# Shaping an antibody against bacterial thioredoxin

A tryptophan sits just ahead of the paired cysteines of bacterial thioredoxin, the small redox protein that is the target here. An antibody Fv meets this surface, and each variant below is compared with the template, the best design so far. All structures and binding effects are computed, not measured.

Target sequence: MAVTTITAANFQQEILAAQGVVLVDFWAAWCGPCQMLSPVVDEIAEEQPQIKVGKVNVDEQRELASQFQIELIPTLVAFKDGAEVGRLVGVHPKESILALVKK

Starting Fv: VH: QVQLVQSGSEVKKPGASVKVSCKASGYNLNNLTISWVRQAPGQGLEWMGWILFVNSMAKYGNNLQGRVTVTTDTSTATAYMEVRSLTSDDTAVYYCARLDDYDLKHRSDVWGQGTLVTVSS VL: DVVMTQSPLSLPVTLGQPASISCRSSQSLSHSEDESYLNWFQQRPGQSPRRLIYKASNRDSGVPDRFSGSGSGTTFTLKISRVEAEDVGIYYCMQMLELPITFGQGTKVEIK

Here is the predicted structure of the unmutated complex.
């Protein structure tokens, strides 16, 4: 499943109105740990088609990052049926990320 | 609240190796990146490389031609930097630093106190 | 590697007067229109460096407001509006957009 770029224009449709599991990666280009996490997130999108994966660039979407109270990057936020069910701050292995979305 | 504390100064002969430690306290290790920066006497700052604690992935600058290895020990929250095949040109103060905390609201840096490595015969 | 070039390398100033330091990068440090990934550091004599400015113009917590940064793209300036005795030291620009991280050569600020 393709990774969706999330912006102020589409986040309600892509995250809040989505049914099922959405995993959202908040990142920035200058962030080395973010670049290390990105391939793991991409693998999840490819291997787990039932999980919708989105990415938010916090430099381009500052208000959106503030709305979700993103203070440190990278941060992964998991949603089920539009409601946040958990988050992970920093780089985590794939199995920890998958455990987050199974809750 | 966060600190980086380095090992003490060292005197080495050419051809030897040196390993400098950098103990981190007060950190979330999952987004902690430790950079190593050196400063030869009377000279500027030179970035040597960095390492991400959580997975020990390291990146290096081009200036030391494979003579530098950075590692971590997560159980002690300690990063290490080793320089092999020392020459007098490696005489410098070596710093460990968190150059960015990746905090979107209150960005900060933290530097260790520096470790003087003197290479002389 | 992104080359960072500072000017001047030596800056004698009179107490209470302004100081200005320039930094140029060999390529653009902008990722978005209003974000440039350039930092300014101060190193007082005998001390470790500390950051003054991040993203070209944002002061770190606890940095006096006499320090200001400006610029975008490839050209950046650090200004000290009224130099104080404690401002003596070497100032470095640093880019964090691409690895390897690179510093300017440094500008030594001293009281004349």

Numbering runs sequentially along each chain, without an antibody numbering scheme.

## Heavy-chain p.Asn30Tyr, p.Tyr102Phe, p.Leu104Phe; light-chain p.Tyr37Phe

Is this aromatic set an upgrade for binding? No, it is a large predicted downgrade.

In the template, heavy-chain Asn30 hydrogen-bonds to target Val91, and light-chain Tyr37 to target Asp59. In CDR-H3, Tyr102 and Leu104 make backbone hydrogen bonds with target Ile73 and Glu71. The variant cannot be placed reliably, so no single change can be blamed.

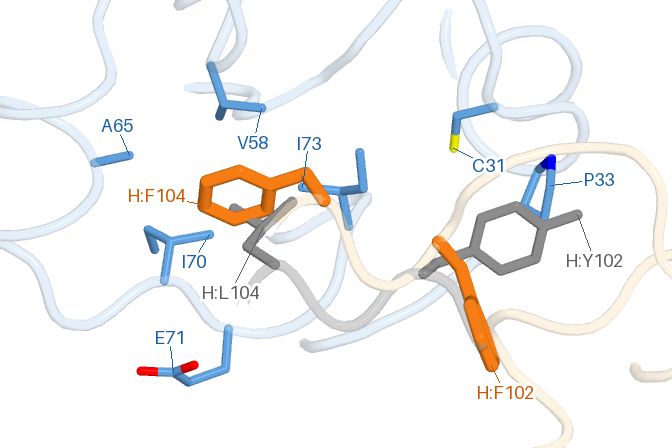
Heavy-chain p.Leu104Phe and p.Tyr102Phe near target Pro33, Ile70 and Ile73, with old side chains gray, new ones orange and target residues blue. The close-ups each come from a single predicted structure, whose polar contacts are dashed; the text goes by what most predictions agree on, which may be fewer bonds.

## Heavy-chain p.Thr33Asn, p.Tyr102Trp

Keep or toss this pair? Toss; predicted binding worsens.

Thr33, in CDR-H1, only grazes target Pro33, while Tyr102 lies against target Trp30, Cys31, Pro33 and Ile73. Tryptophan may be too bulky there, but the variant's position is too uncertain to show it.

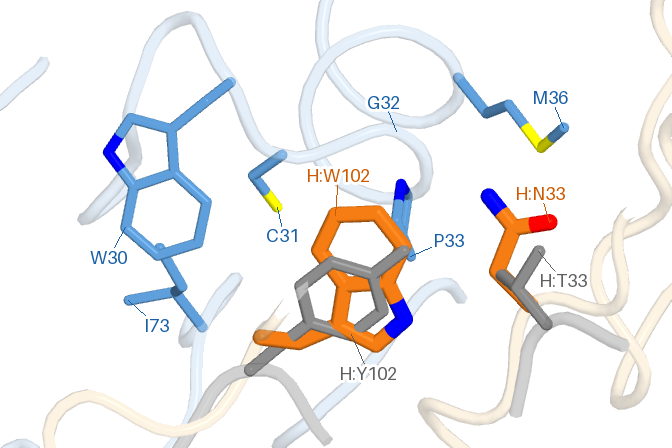
Heavy-chain p.Tyr102Trp and p.Thr33Asn near target Trp30, Pro33 and Ile73.

## Heavy-chain p.Leu104Tyr; light-chain p.Glu35Asp

What would you expect from a larger residue in CDR-H3 and a shorter acid in CDR-L1? Expect weaker binding.

Heavy-chain Leu104 nestles among target Trp30, Val58, Ile70, Glu71 and Ile73. Tyrosine keeps the backbone bond and reaches Ala65 but loses Trp30, Ile70 and Ile73, suggesting a poorer hydrophobic fit. Light-chain Asp35 retains the salt bridge to target Arg62 but no longer rests against Asp59.

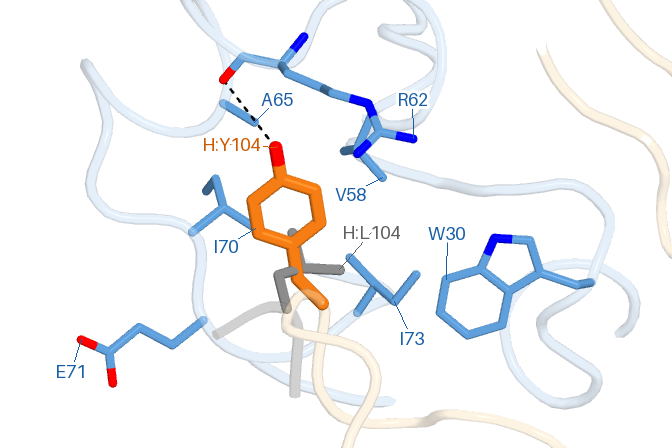
Heavy-chain p.Leu104Tyr among target Trp30, Val58, Ala65 and Ile70.

## Heavy-chain p.Leu52Gln; light-chain p.Tyr37Val

Is this pair bad news for binding? No, the prediction is neither good nor bad.

In CDR-H2, Gln52 keeps target Met36 and Val91 but releases Pro33. Light-chain Val37 still touches target Trp30 but cannot hydrogen-bond to Asp59. Light-chain His31 picks up a bond to that aspartate, perhaps compensating. The template stays.

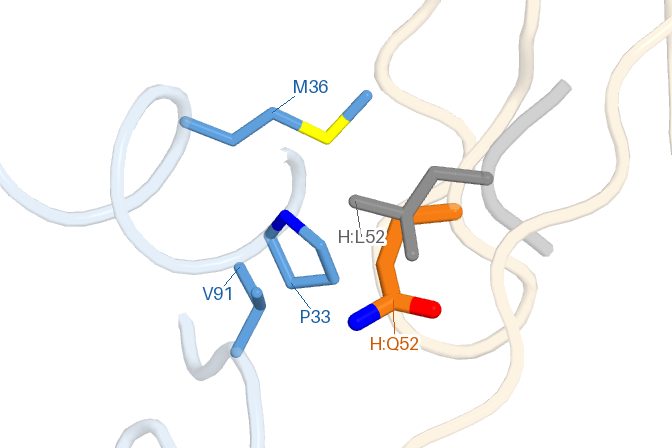
Heavy-chain p.Leu52Gln beside target Pro33, Met36 and Val91.

## Heavy-chain p.Leu104Phe; light-chain p.Ser32Tyr

Can these two added rings be regarded as beneficial? No, they are predicted to be detrimental.

Light-chain Tyr32 gains contact with target Asp59 and Glu60, bonding to the latter's backbone, where serine had no steady partner. However, heavy-chain Phe104 loses target Val58, and heavy-chain Arg107 leaves target Trp30. The new contacts apparently do not repay the lost ones.

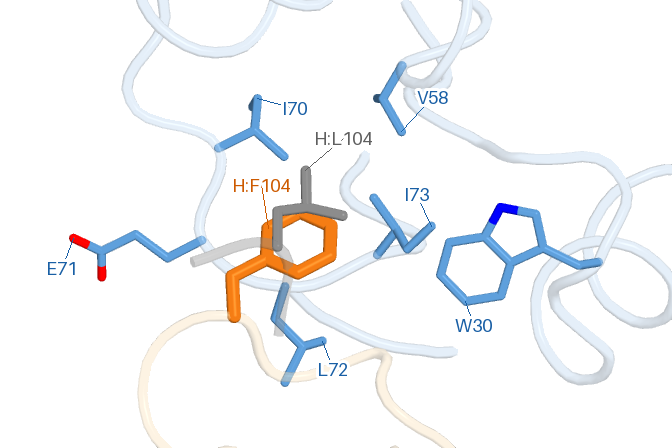
Heavy-chain p.Leu104Phe near target Trp30, Val58 and Ile70.

## Heavy-chain p.Asp100Trp, p.Asp101Glu, p.Tyr102His; light-chain p.Lys55Thr

Is this reworking of CDR-H3 and CDR-L2 an upgrade? No, it is a steep predicted downgrade.

Heavy-chain Asp100 and Tyr102 and light-chain Lys55 all touch target Trp30 in the template, while heavy-chain Asp101 brushes target Leu72. Threonine also cannot form Lys55's salt bridge to target Asp59. With no dependable model of the complex, these effects cannot be separated.

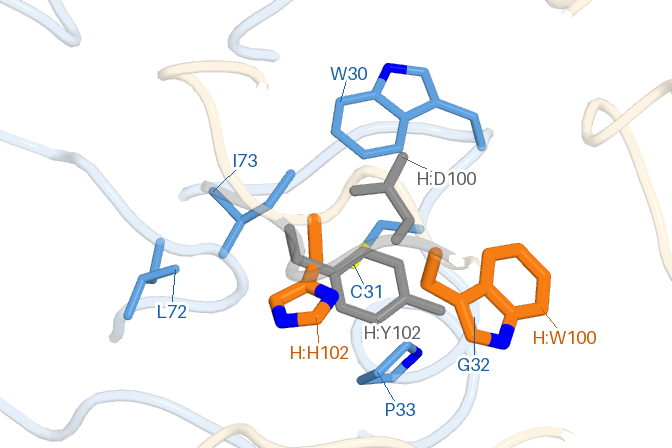
Heavy-chain p.Tyr102His and p.Asp100Trp near target Trp30, Pro33 and Ile73.

## Heavy-chain p.Val54Lys, p.Leu104Phe, p.Arg107Lys; light-chain p.Glu35Leu

Keep or toss this combination? Toss; predicted binding worsens greatly.

Heavy-chain Val54 meets target Val91, an unpromising partner for a charge, and heavy-chain Leu104 and Arg107 both touch target Trp30. Leucine at light-chain 35 cannot pair with target Arg62. Any of these could matter, and the variant finds no convincing placement.

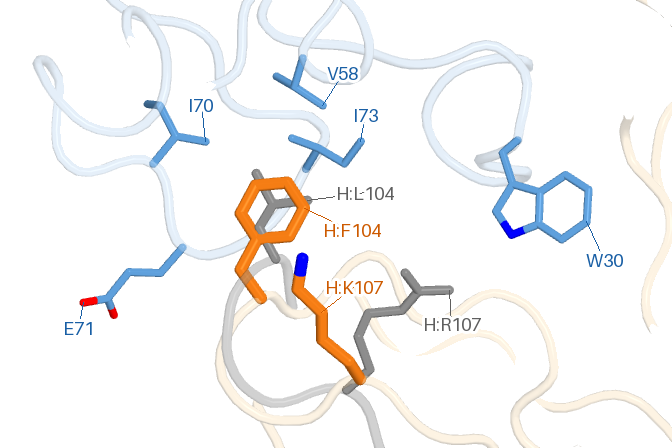
Heavy-chain p.Leu104Phe and p.Arg107Lys around target Trp30, Ile70 and Ile73.

## Light-chain p.Tyr37Arg

What would you expect from arginine at this CDR-L1 position? Expect weaker binding.

Tyrosine lies against target Trp30 and hydrogen-bonds to Asp59. Arginine could in principle pair with that acid, but no trustworthy arrangement emerges. Light-chain Lys55 already serves Asp59, so another positive charge may be unwelcome.

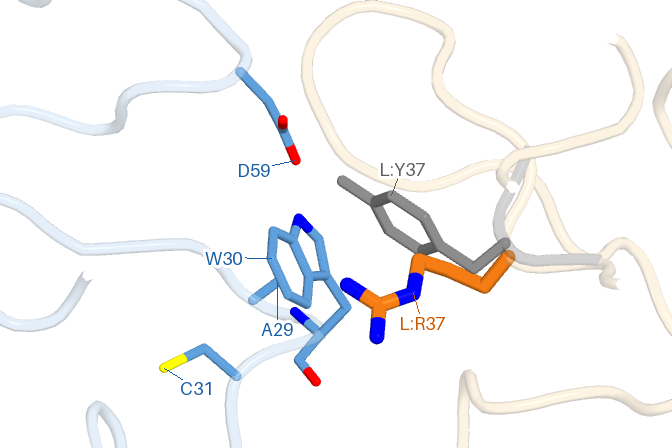
Light-chain p.Tyr37Arg, overlaid on the template's pose, near target Trp30 and Asp59.

## Heavy-chain p.Asp100Val; light-chain p.Lys55Leu

Is trading these charges for hydrophobic residues bad news? Yes, very bad news in the prediction.

Both original residues touch target Trp30, so greasier replacements might seem suitable. Yet leucine forfeits the salt bridge to target Asp59, and valine removes a polar group from CDR-H3. Either may contribute; the variant's docking is unresolved.

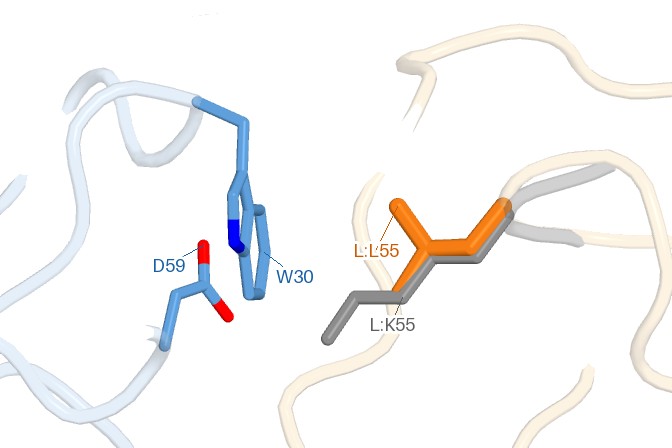
Light-chain p.Lys55Leu, overlaid on the template's pose, near target Trp30 and Asp59.

## Heavy-chain p.Tyr102Thr

Can threonine here be regarded as beneficial? Yes, it is predicted to help, and this variant becomes the template.

Threonine gives up target Trp30 and Cys31 but keeps Pro33, Ile73 and the backbone bond to Ile73. Its heavy-chain neighbors gain: Asp100 bonds to the backbone of target Gly32, Asp101 reaches target Trp30, and Thr33 settles against target Pro33. The smaller side chain probably lets the loops seat more closely.

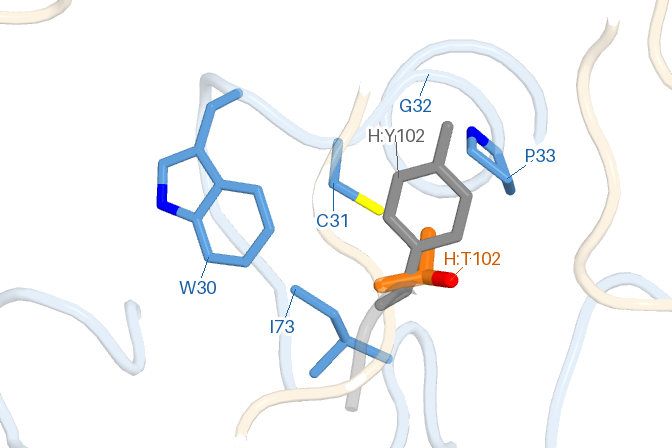
Heavy-chain p.Tyr102Thr beside target Trp30, Cys31, Pro33 and Ile73.

## Heavy-chain p.Leu52Asp; light-chain p.Tyr37Leu

Is this pair an upgrade? Yes, it is a predicted upgrade, and both changes enter the template.

Heavy-chain Asp52 keeps only target Met36, losing Pro33 and Val91. Light-chain Leu37 holds target Ala29 and Trp30 without tyrosine's bond to Asp59. Elsewhere, heavy-chain Thr33 gains target Gly32 and Met36, and Val54 gains target His92, although several CDR-H3 contacts lapse. The interface may be reseating, but the contacts do not clearly explain the gain or credit either change.

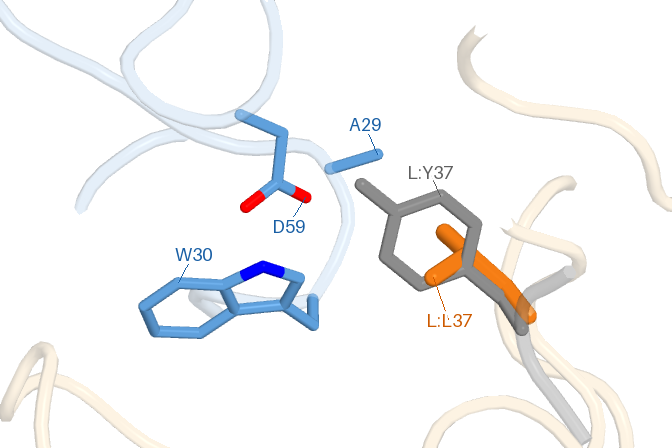
Light-chain p.Tyr37Leu beside target Ala29, Trp30 and Asp59.

## Light-chain p.Glu98Lys, p.Ile101Tyr

Keep or toss these CDR-L3 changes? Toss; predicted binding worsens.

Neither original residue has a steady target contact. Lysine adds none, and tyrosine merely skims target Ala29. Meanwhile light-chain His31 loses target Trp27, light-chain Leu37 loses target Ala29, and heavy-chain Thr33 loses target Met36, so the harm looks indirect.

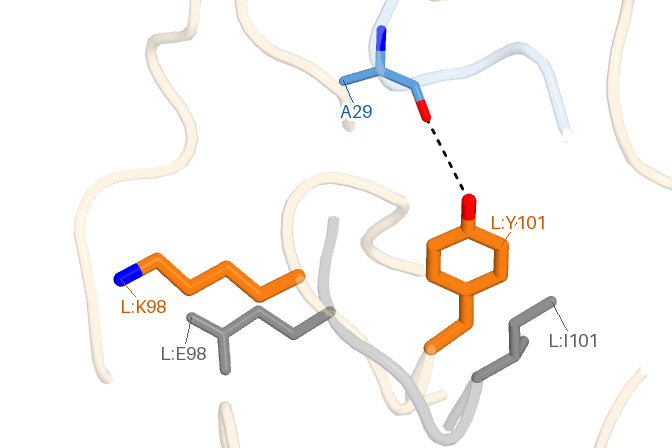
Light-chain p.Ile101Tyr and p.Glu98Lys, with target Ala29.

## Heavy-chain p.Leu32Ile, p.Asp52Glu, p.Asp101Tyr, p.Asp103Glu

What would you expect from changes across all three heavy-chain loops? Expect much weaker binding.

In the template, Leu32 grazes target Pro33, Asp52 meets target Met36, and Asp103 meets target Leu72. Asp101 touches target Trp30 and shares a backbone bond with it. Enlarging the aspartates may crowd the interface, though the model is too uncertain to locate the problem.

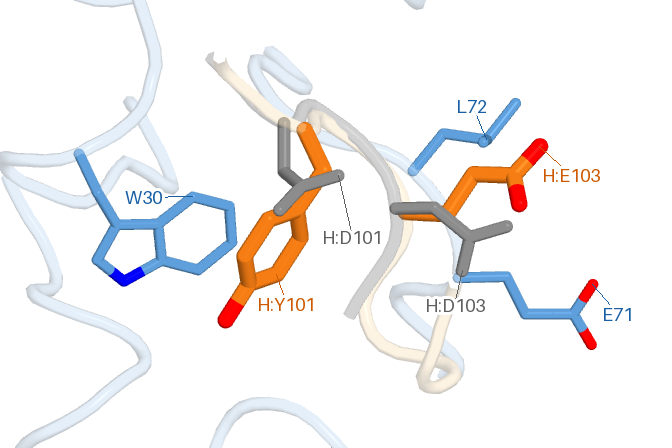
Heavy-chain p.Asp101Tyr and p.Asp103Glu near target Trp30, Glu71 and Leu72.

## Light-chain p.Ser32Thr

Is one added methyl group bad news? No, predicted binding is about the same.

Threonine rests against target Asp59 and Glu60, which serine only brushes, but light-chain His31 loses its packing with target Trp27 and Asp59. The trade seems even, and the template keeps serine.

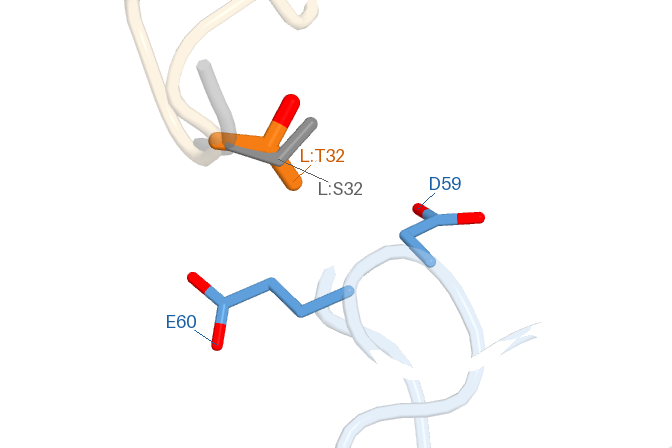
Light-chain p.Ser32Thr beside target Asp59 and Glu60.

## Heavy-chain p.Thr33Ser, p.Asp100Tyr

Can this pair be regarded as beneficial? No, it is predicted to be strongly detrimental.

Thr33 now contacts target Gly32, Pro33 and Met36, while Asp100 sits against target Cys31 and Gly32, bonding to the glycine's backbone. Serine offers less surface, and a ring may not fit so near the target's main chain. Both are inferences, since the variant has no reliable placement.

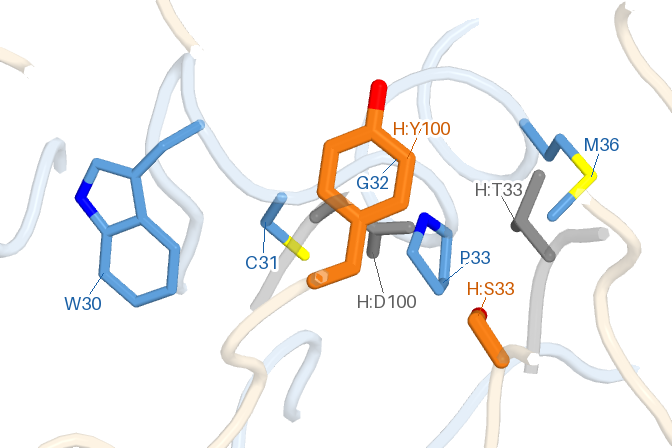
Heavy-chain p.Asp100Tyr and p.Thr33Ser near target Cys31, Gly32 and Met36.

## Light-chain p.Glu35Val

Is valine an upgrade over this glutamate? No, it is a large predicted downgrade.

Glutamate forms a salt bridge with target Arg62 while lying near the like charge of Asp59. Valine removes that repulsion and touches Asp59, but sacrifices the bridge. This lone change suggests that the ion pair is worth much more than the repulsion costs.

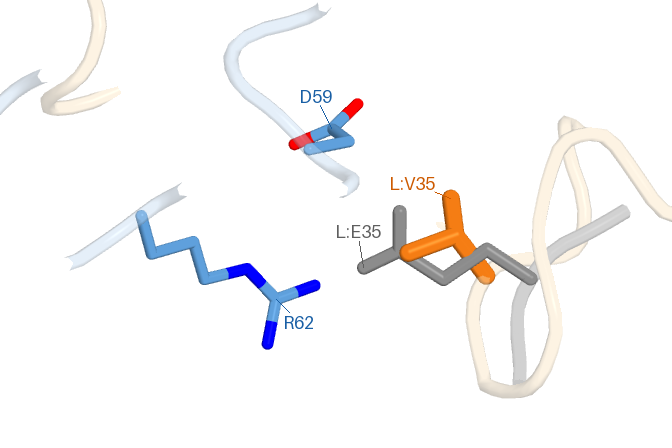
Light-chain p.Glu35Val near target Asp59 and Arg62.

## Heavy-chain p.Asn55Leu; light-chain p.His31Phe

Keep or toss these nonpolar replacements? Toss; predicted binding worsens.

Heavy-chain Leu55 firms up asparagine's glancing contacts with target Val91 and Pro93, though neighboring Val54 loses Pro93. Light-chain Phe31 keeps target Ala29 but drops Trp27, Asp59 and histidine's hydrogen bond to Asn57. That lost polar anchor is a plausible cause, but it is not tested alone.

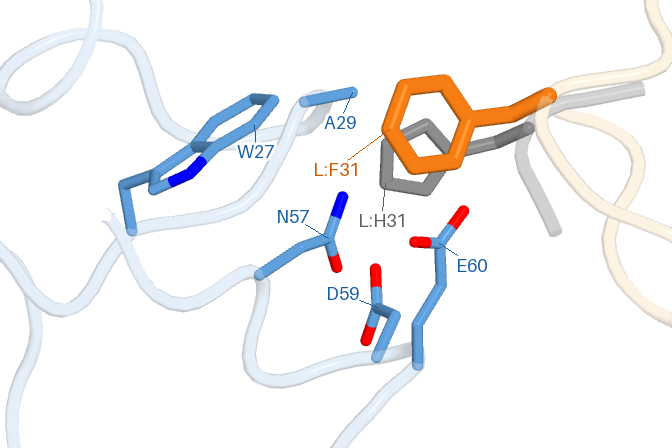
Light-chain p.His31Phe near target Trp27, Ala29, Asn57 and Asp59.

## Heavy-chain p.Asn31Leu, p.Asp100Asn; light-chain p.Met96Asp, p.Leu99Phe

What would you expect from this set? Expect stronger binding; the whole set enters the template.

Heavy-chain Leu31 trades a hydrogen bond to the backbone of target Ile73 for contact with Val89 and Gly90, a surface suited to a nonpolar side chain. Heavy-chain Asn100 loses the bond to target Gly32, only brushing it and Trp30. Light-chain Asp96 touches target Trp30 as methionine does, and position 99 still has no steady partner. Heavy-chain Leu104 and Arg107 regain target Trp30, while Asp101 loses its backbone bond there and His106 loses contact. Better hydrophobic packing may explain the gain, but no change can take individual credit.

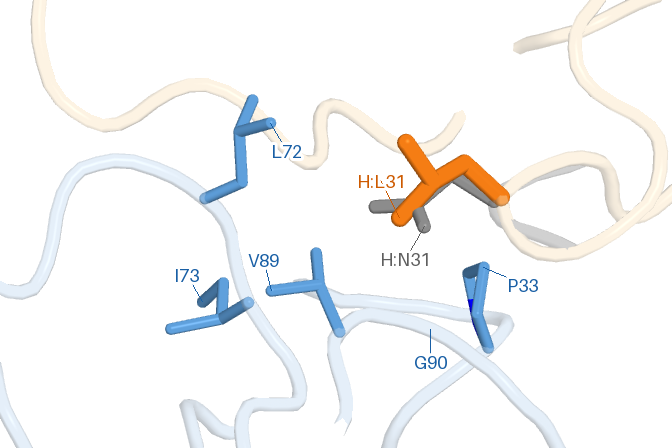
Heavy-chain p.Asn31Leu near target Ile73, Val89 and Gly90.

## What this thioredoxin wants from a binder

That variant is the best overall, with a confidently modelled interface and far better predicted binding than the start. It carries heavy-chain p.Asn31Leu, p.Leu52Asp, p.Asp100Asn and p.Tyr102Thr, and light-chain p.Tyr37Leu, p.Met96Asp and p.Leu99Phe.

Final Fv: VH: QVQLVQSGSEVKKPGASVKVSCKASGYNLNLLTISWVRQAPGQGLEWMGWIDFVNSMAKYGNNLQGRVTVTTDTSTATAYMEVRSLTSDDTAVYYCARLNDTDLKHRSDVWGQGTLVTVSS VL: DVVMTQSPLSLPVTLGQPASISCRSSQSLSHSEDESLLNWFQQRPGQSPRRLIYKASNRDSGVPDRFSGSGSGTTFTLKISRVEAEDVGIYYCMQDLEFPITFGQGTKVEIK

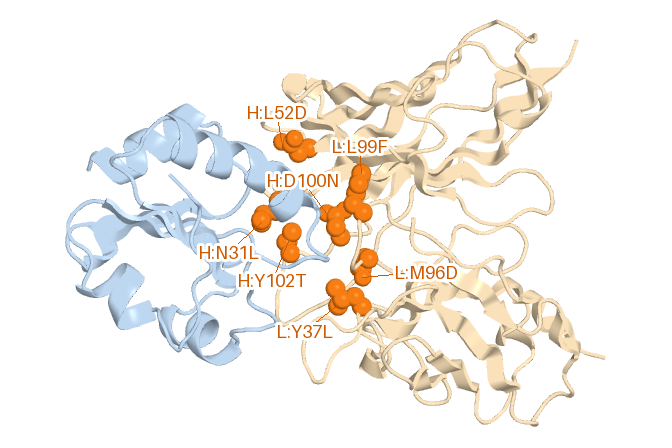
The final complex, with the target pale blue, the binder pale orange and side chains that differ from the start as orange spheres.

The predictions favor surrounding target Trp30 from both chains, using heavy-chain Leu104 and Arg107 and light-chain Leu37, Lys55 and Asp96. CDR-H3 makes backbone bonds to target Ile73 and Glu71, with small threonine preferred at 102 and leucine at 104. Heavy-chain Asn30, Leu31 and Val54 cover the target stretch from Val89 to Pro93, while heavy-chain Thr33, Trp50, Asp52 and Met57 line the helix beginning at target Gly32.

At the polar edge, the predictions favor light-chain glutamate at 35 for target Arg62, lysine at 55 for target Asp59, and histidine at 31 for target Asn57 and Asp59. The glutamate has the clearest support.

They disfavor losing the Arg62 salt bridge or placing arginine at light-chain 37. Less certainly, because these changes come only in combinations, they disfavor aromatic rings at heavy-chain 104 and large or hydrophobic residues at heavy-chain 100, where a small polar side chain fares best.